# Substitutions in a minibinder against a GAF domain-containing protein

The binder covers a largely helical surface of its target, a GAF domain-containing protein. Segments near the two ends of the target chain form a patch of leucines and aromatic residues, bordered by charged side chains. All structures and binding changes described here are computed, and none is measured in the laboratory.

Target sequence: MRQFSSTEEKMEYLSNALHDSLEHYYWVGFYFPHEKEMLIGPSAGPPACAAIGYEGVCGAAFKSGKSVIVANVDEFPGHIACDPNSKSEIVVPLKNSNGNVIALLDVDSDRLGAFSESDAVFLEKLVNEISV

Starting minibinder, 89 residues: MKEEIKKRFRSIFREMKKAFKDEDEEELKEIYEKHEESLSKEFGELADEVREEVAEEFGIEDIDKLSLKEKARLFLHFLIMLMFRLMRR

Computed backbone of the complex, before any changes:
Amino acid sequence: MRQFSSTEEKMEYLSNALHDSLEHYYWVGFYFPHEKEMLIGPSAGPPACAAIGYEGVCGAAFKSGKSVIVANVDEFPGHIACDPNSKSEIVVPLKNSNGNVIALLDVDSDRLGAFSESDAVFLEKLVNEISV
Amino acid sequence: MKEEIKKRFRSIFREMKKAFKDEDEEELKEIYEKHEESLSKEFGELADEVREEVAEEFGIEDIDKLSLKEKARLFLHFLIMLMFRLMRR
Repeated sequence: MRQFSSTEEKMEYLSNALHDSLEHYYWVGFYFPHEKEMLIGPSAGPPACAAIGYEGVCGAAFKSGKSVIVANVDEFPGHIACDPNSKSEIVVPLKNSNGNVIALLDVDSDRLGAFSESDAVFLEKLVNEISV
Repeated sequence: MKEEIKKRFRSIFREMKKAFKDEDEEELKEIYEKHEESLSKEFGELADEVREEVAEEFGIEDIDKLSLKEKARLFLHFLIMLMFRLMRR
């Protein structure tokens, strides 16, 4: 039986809050790493892929354990085009107390170059408040 | 109770989004001051603790010198952290 957790409740709230309050945060959601693919979790915005591979921006953030900023997703090797309106992306890893990435906050914008290092710092601080 | 607070914060989020879209720095400041005062009265020490944590994290020296984008992020961060703490109660 799948159990609801306070972590997922916070993920849902954060996704909605960011999407509802920031105009260029076109889609906000979390992906959970699994053995063969990543599965969508709490999210806000238009429909997105239920599953994505490790070849894209989320995979890069998972492998590096660091935030990844992509100014133009069409130029990112392995990018999965879930929504044709998505132009730029930032992915921020959520780590447990052991430093392992257990989820990825994925934010898409319909504008090119929408995200900067200041977005990464902002989102990293919020993601750190979710930690399990 | 928790749904009422979430609904209230969602309303604040929409006010902020409109003020940012209109580039109305005075309205954003008024939103911040109005709701901070209200939240401090309702949640007391918890709101004060979250406010101090956010200010320390962002190294806030002078809020009047922050850009509109920075002010929106600061207040959004405060509201989200306050909600996270309320979820524990």

Binder helix 1 runs along the target from Glu9 to Glu23, while helix 3 meets target Lys125. Helix 4 covers the nonpolar patch, including target Leu14, Leu22, Phe122 and Leu126. Each step applies substitutions to the working design, the best binder so far, and is judged against it.

## Step 1. Positions 2 and 13

Consider lysine 2 to arginine with phenylalanine 13 to leucine: predicted affinity falls. In helix 1, Arg2 gains a salt bridge to target Glu9, while Leu13 keeps target Ala17 and Ser21 but loses target Tyr13. The lost aromatic packing may outweigh the new charge pair. The starting design is kept.

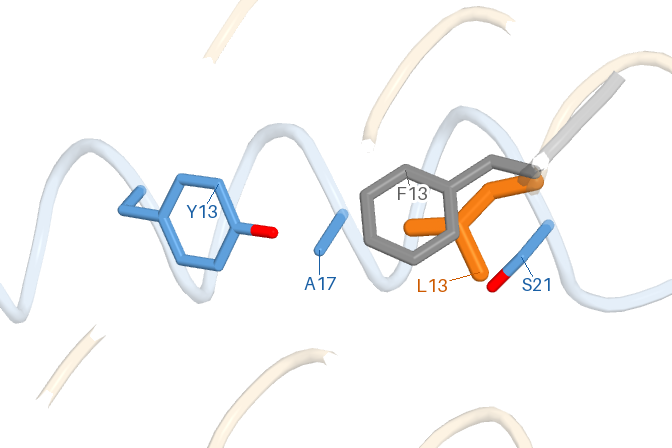
Phenylalanine 13 to leucine beside target Tyr13, Ala17 and Ser21, with the old side chain gray, the new one orange and target residues blue. Here and below, any dashes link polar atoms that lie close in one sampled model; the text follows the consensus of the predictions, so the two can differ.

## Step 2. Positions 2 and 80

Lysine 2 to histidine with isoleucine 80 to glutamate reads as a large loss for predicted binding. Ile80, in helix 4, sits against target Leu14, Ala17 and Leu126. The variant cannot be placed reliably, so its contacts are unknown, but burying a carboxylate among these nonpolar residues is probably costly.

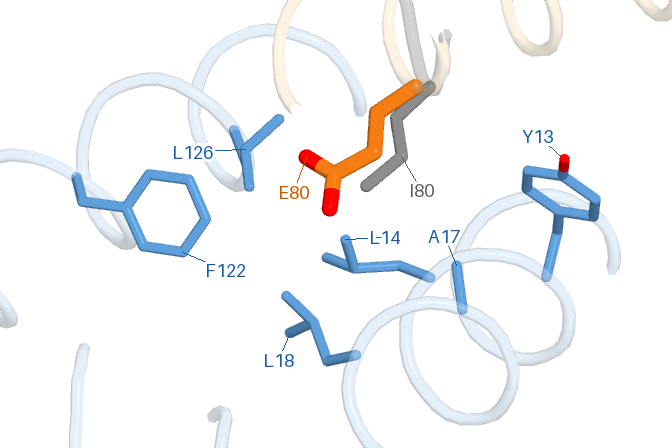
Isoleucine 80 to glutamate, overlaid on the earlier pose, near target Leu14, Ala17 and Leu126.

## Step 3. Positions 9 and 21

With phenylalanine 9 to tryptophan and lysine 21 to tyrosine, one would expect much weaker binding. The original helix 1 residues only graze target Tyr13 and Glu23, respectively, and the variant has no dependable pose. Larger rings may be hard to accommodate, but such marginal contacts do not explain the loss.

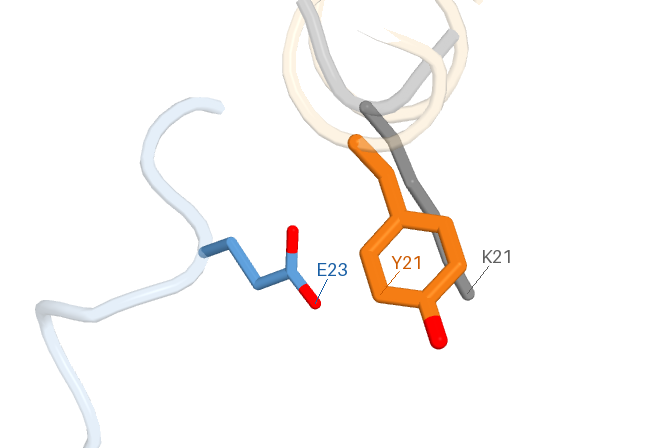
Lysine 21 to tyrosine, overlaid on the earlier pose, near target Glu23.

## Step 4. Positions 9 and 83

For phenylalanine 9 to tyrosine with methionine 83 to leucine, predicted affinity is compromised. Leu83, in helix 4, still meets target Tyr13, whereas Tyr9 makes no lasting contact. The binder shifts, and its Lys6 and Phe13 both lose target Tyr13. Poorer enclosure of that ring may outweigh a new salt bridge from binder Glu53 to target Lys125.

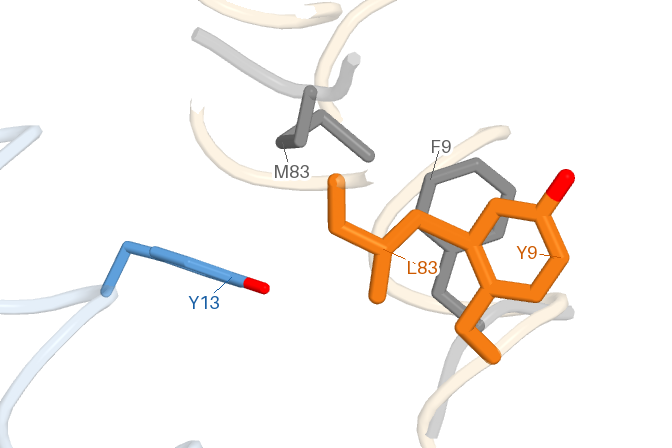
Phenylalanine 9 to tyrosine and methionine 83 to leucine beside target Tyr13.

## Step 5. Positions 57 and 73

In silico, glutamate 57 to asparagine with arginine 73 to alanine should lower affinity. Asn57, in helix 3, keeps a backbone hydrogen bond to target Lys125 but loses the packing against it. In helix 4, Arg73 hydrogen bonds to target Ser118, pairs with Asp119 and lies against Phe122, whereas alanine scarcely reaches Phe122. Either shortening could account for the loss.

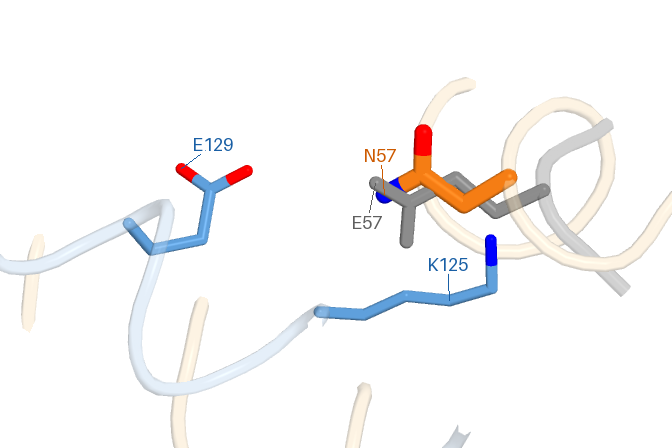
Glutamate 57 to asparagine near target Lys125 and Glu129.

## Step 6. Positions 13 and 73

Take phenylalanine 13 to methionine with arginine 73 to leucine: predicted affinity is about unchanged, and the working design stays. Met13 keeps target Tyr13 and Ala17 but loses Ser21. Leu73 gives up arginine's polar bonds and rests on target Leu22 and Phe122, while binder Lys69 takes over the salt bridge to target Asp119. Arg73 thus seems replaceable, although the two substitutions could offset each other.

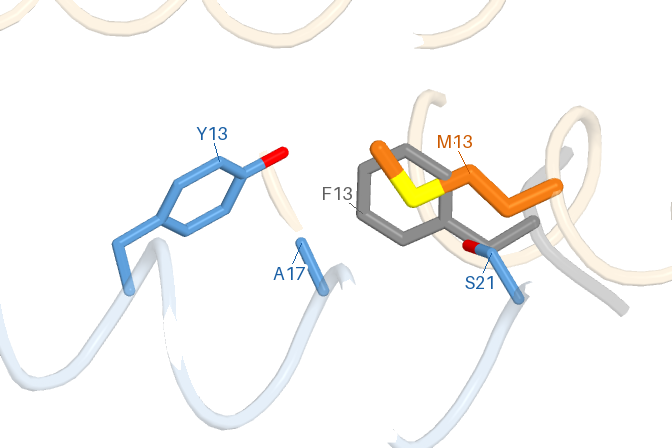
Phenylalanine 13 to methionine beside target Tyr13, Ala17 and Ser21.

## Step 7. Positions 17 and 73

Lysine 17 to arginine with arginine 73 to glutamine amounts to a predicted gain for binding. In helix 1, Arg17 preserves lysine's contacts with target Asp20, Ser21 and Glu23 and adds a hydrogen bond to the backbone of target His19, plausibly through its longer reach. Gln73 retains only target Phe122, and binder Lys69 again pairs with target Asp119. Both substitutions are carried forward, their contributions unresolved.

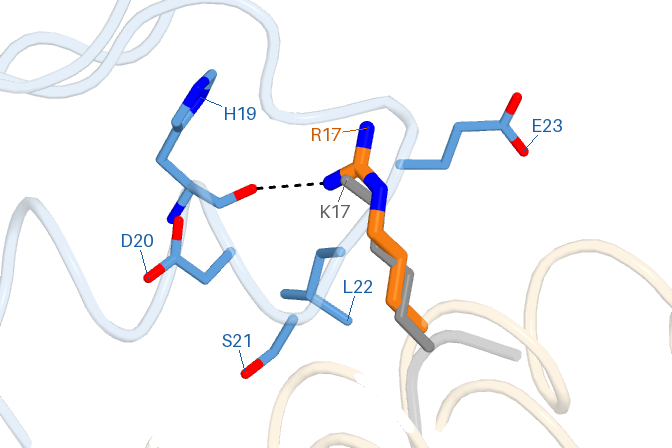
Lysine 17 to arginine near target His19, Asp20, Ser21 and Glu23.

## Step 8. Positions 73 and 76

A variant with glutamine 73 to methionine and leucine 76 to histidine is expected to bind far more weakly. Met73 keeps the contact with target Phe122. Leu76, in helix 4, nestles among target Leu18, Ser21, Leu22 and Phe122, while histidine offers only a hydrogen bond to Ser21. That bond is probably poor compensation for the lost hydrophobic packing.

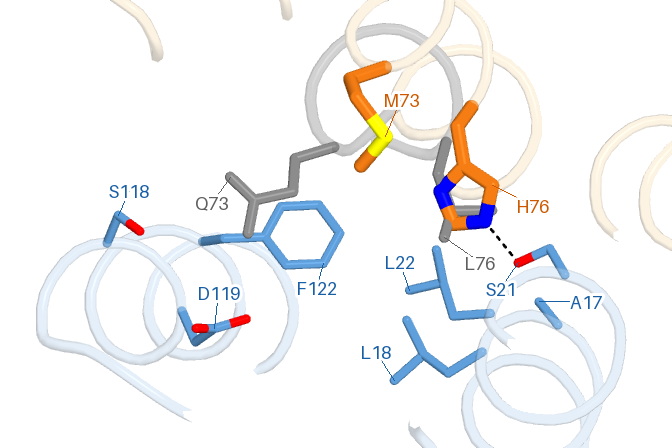
Leucine 76 to histidine and glutamine 73 to methionine near target Leu18, Ser21, Leu22 and Phe122.

## Step 9. Positions 73 and 77

For glutamine 73 to methionine with histidine 77 to phenylalanine, modelled affinity is improved. Met73 reaches target Leu22 as well as Phe122, and Phe77 adds target Phe122 to histidine's contacts with Lys125 and Leu126. Fuller nonpolar coverage by helix 4 appears to outweigh lost salt bridges to target Glu9 and Glu129. Both substitutions are retained. Since Met73 also occurs in step 8, His76 is the likelier cause of that loss.

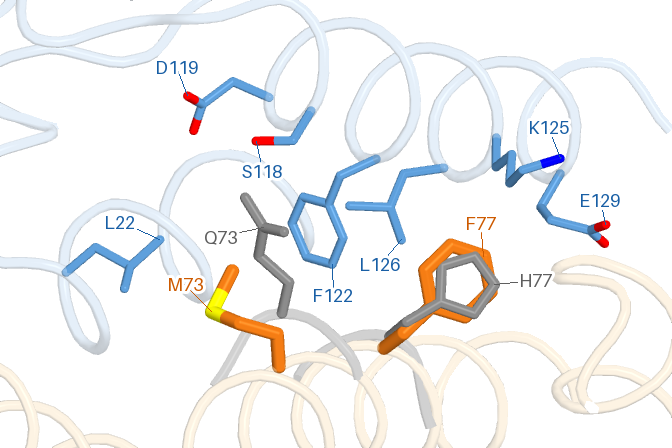
Histidine 77 to phenylalanine and glutamine 73 to methionine near target Leu22, Phe122, Lys125 and Leu126.

## Step 10. Positions 16 and 17

By computation, methionine 16 to leucine with arginine 17 to isoleucine should sharply lower affinity. Position 16 loses only a glancing contact with target Ser21. Ile17 keeps Ser21 but gives up arginine's hydrogen bonds to the target backbone at His19 and Asp20, along with packing against Asp20 and Glu23. A short, nonpolar side chain seems ill suited to this acidic edge.

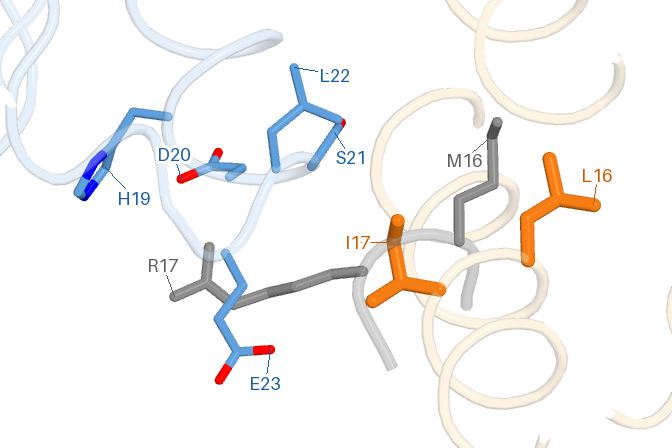
Arginine 17 to isoleucine and methionine 16 to leucine near target His19, Asp20, Ser21 and Glu23.

## Step 11. Positions 10 and 17

Consider arginine 10 to lysine with arginine 17 to methionine: predicted affinity drops steeply. The binder shifts, and position 10 moves from brushing target Asp20 to lying against target Tyr13 and Ala17. Met17 meets target Ser21, Leu22 and Phe122 but lacks arginine's bonds to the target backbone. As in step 10, removing Arg17 is a plausible cause.

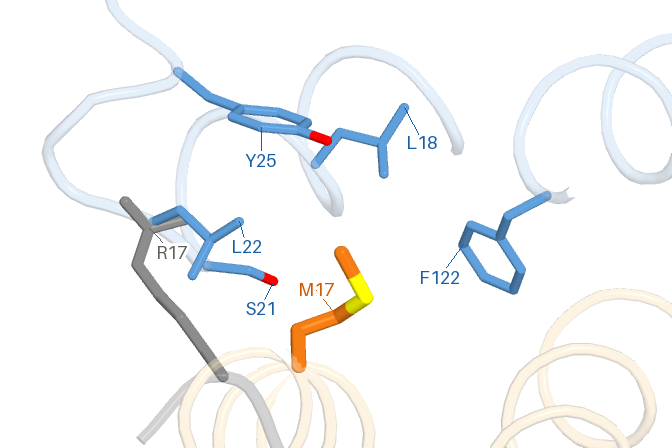
Arginine 17 to methionine, with the old binder overlaid on the new pose, near target Ser21, Leu22 and Phe122.

## Step 12. Positions 13 and 16

Phenylalanine 13 to tyrosine with methionine 16 to leucine registers as a gain for predicted binding. Binder Tyr13 preserves the ring's packing against target Tyr13, Ala17, Asp20 and Ser21 and adds a hydrogen bond to target Tyr13. Leu16, like methionine, only skims target Ser21, and binder Lys6 regains its salt bridge to target Glu9. The new hydroxyl offers a reasonable explanation, though it is not tested alone. Both substitutions enter the working design.

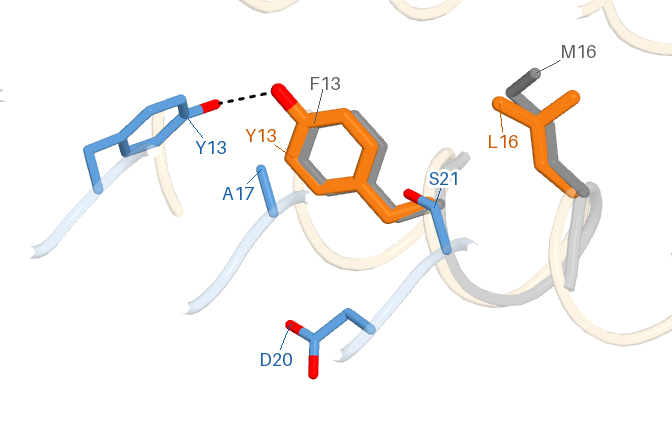
Phenylalanine 13 to tyrosine and methionine 16 to leucine beside target Tyr13, Ala17, Asp20 and Ser21.

## Step 13. Positions 81 and 83

With methionine 81 to lysine and methionine 83 to isoleucine, one would expect weaker binding. In helix 4, Lys81 adds a salt bridge to the existing contact with target Glu129, and Ile83 still meets target Tyr13. Binder Glu57, however, loses its salt bridge to target Lys125. That loss, or isoleucine's lower helix propensity, may contribute, but the contacts give no clear answer.

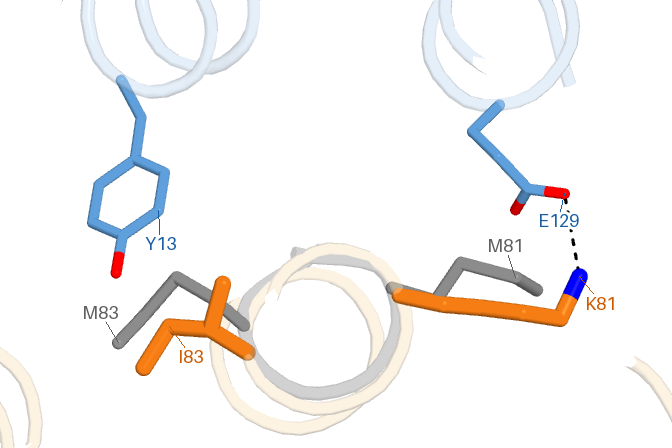
Methionine 81 to lysine and methionine 83 to isoleucine near target Tyr13 and Glu129.

## Step 14. Positions 17 and 84

For arginine 17 to tyrosine with phenylalanine 84 to leucine, computed affinity is severely compromised. Tyr17 hydrogen bonds to target Glu23 but loses His19, Asp20 and Ser21. In helix 4, Leu84 keeps target Lys10 and Glu129 but no longer reaches Ile130. Both positions cover less of the target, and either could be responsible.

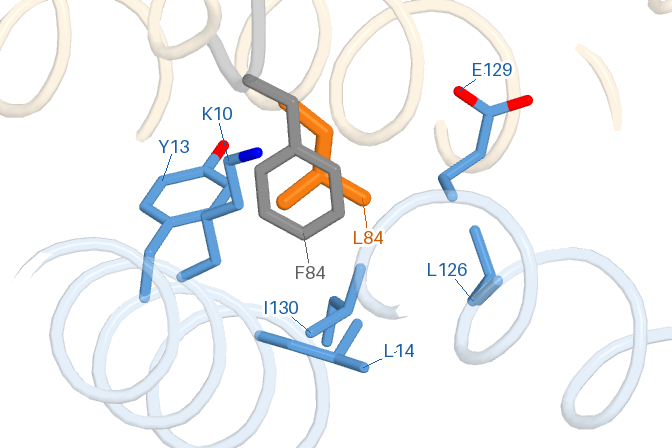
Phenylalanine 84 to leucine near target Lys10, Glu129 and Ile130.

## Step 15. Positions 9 and 13

In silico, phenylalanine 9 to lysine with tyrosine 13 to phenylalanine should greatly lower affinity. Binder Phe13 loses the hydrogen bond to target Tyr13 and the contact with target Ser21, consistent with a role for the hydroxyl. Position 9 hardly meets the target in either form, so any harm from lysine may lie in the binder's own packing.

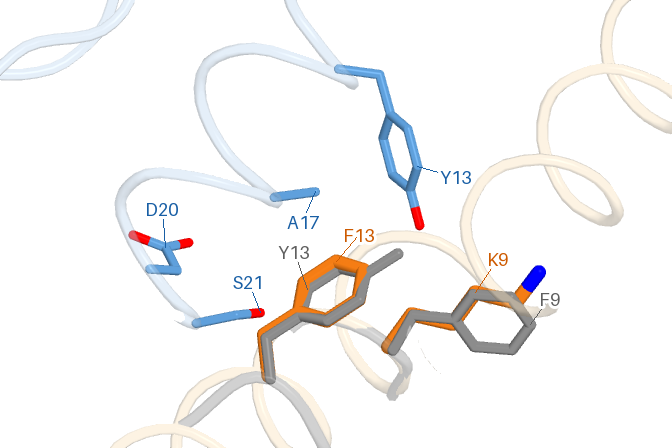
Tyrosine 13 to phenylalanine and phenylalanine 9 to lysine near target Tyr13, Ala17, Asp20 and Ser21.

## Step 16. Positions 21 and 73

Take lysine 21 to isoleucine with methionine 73 to glutamine: predicted affinity is much reduced. Ile21 still touches target Glu23 but cannot form lysine's salt bridge. Gln73 keeps target Phe122 and trades packing against Leu22 for a hydrogen bond to Asp119. The lost charge pair and the thinner nonpolar coverage may both matter.

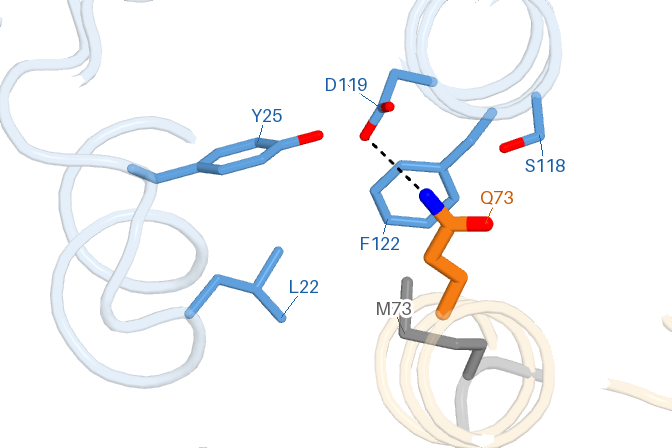
Methionine 73 to glutamine near target Leu22, Asp119 and Phe122.

## The final design and the target's preferences

The best design is that of step 12, predicted to bind far better than the start, with a confidently modelled interface. It carries Arg17 from step 7, Met73 and Phe77 from step 9, and Tyr13 and Leu16 from step 12.

Final sequence: MKEEIKKRFRSIYRELRKAFKDEDEEELKEIYEKHEESLSKEFGELADEVREEVAEEFGIEDIDKLSLKEKAMLFLFFLIMLMFRLMRR

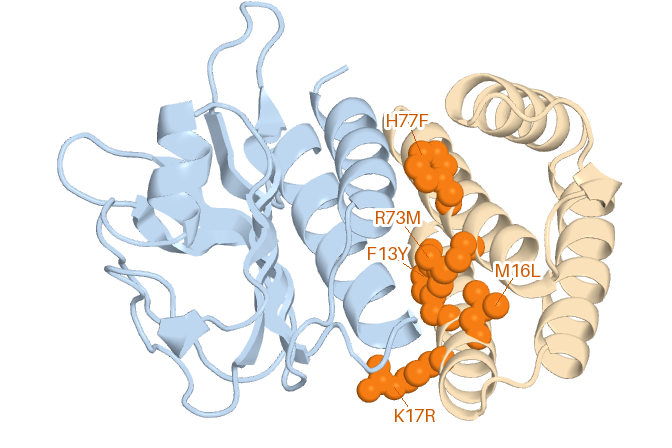
The final complex, with the target pale blue, the binder pale orange and side chains that differ from the start as orange spheres.

Because the substitutions come in pairs, preferences at single positions are inferences. The predictions favor a nonpolar face on binder helix 4: Met73, Leu76 and Phe77 around target Phe122, Ile80 against target Leu14 and Leu126, and Phe84 reaching target Ile130. On helix 1, they favor side chains that combine packing with polar bonds: Tyr13 to the target's Tyr13, Arg17 to the target backbone at His19, and Lys21 to target Glu23.

The predictions disfavor polar or charged residues at binder positions 76 and 80, and nonpolar or aromatic replacements at 17 and 21. Variants that replace binder Phe9 or Met83 also fare worse, for less evident reasons. Overall, the modelled interface favors new hydrogen bonds that preserve existing packing, and those gained at its expense are best avoided.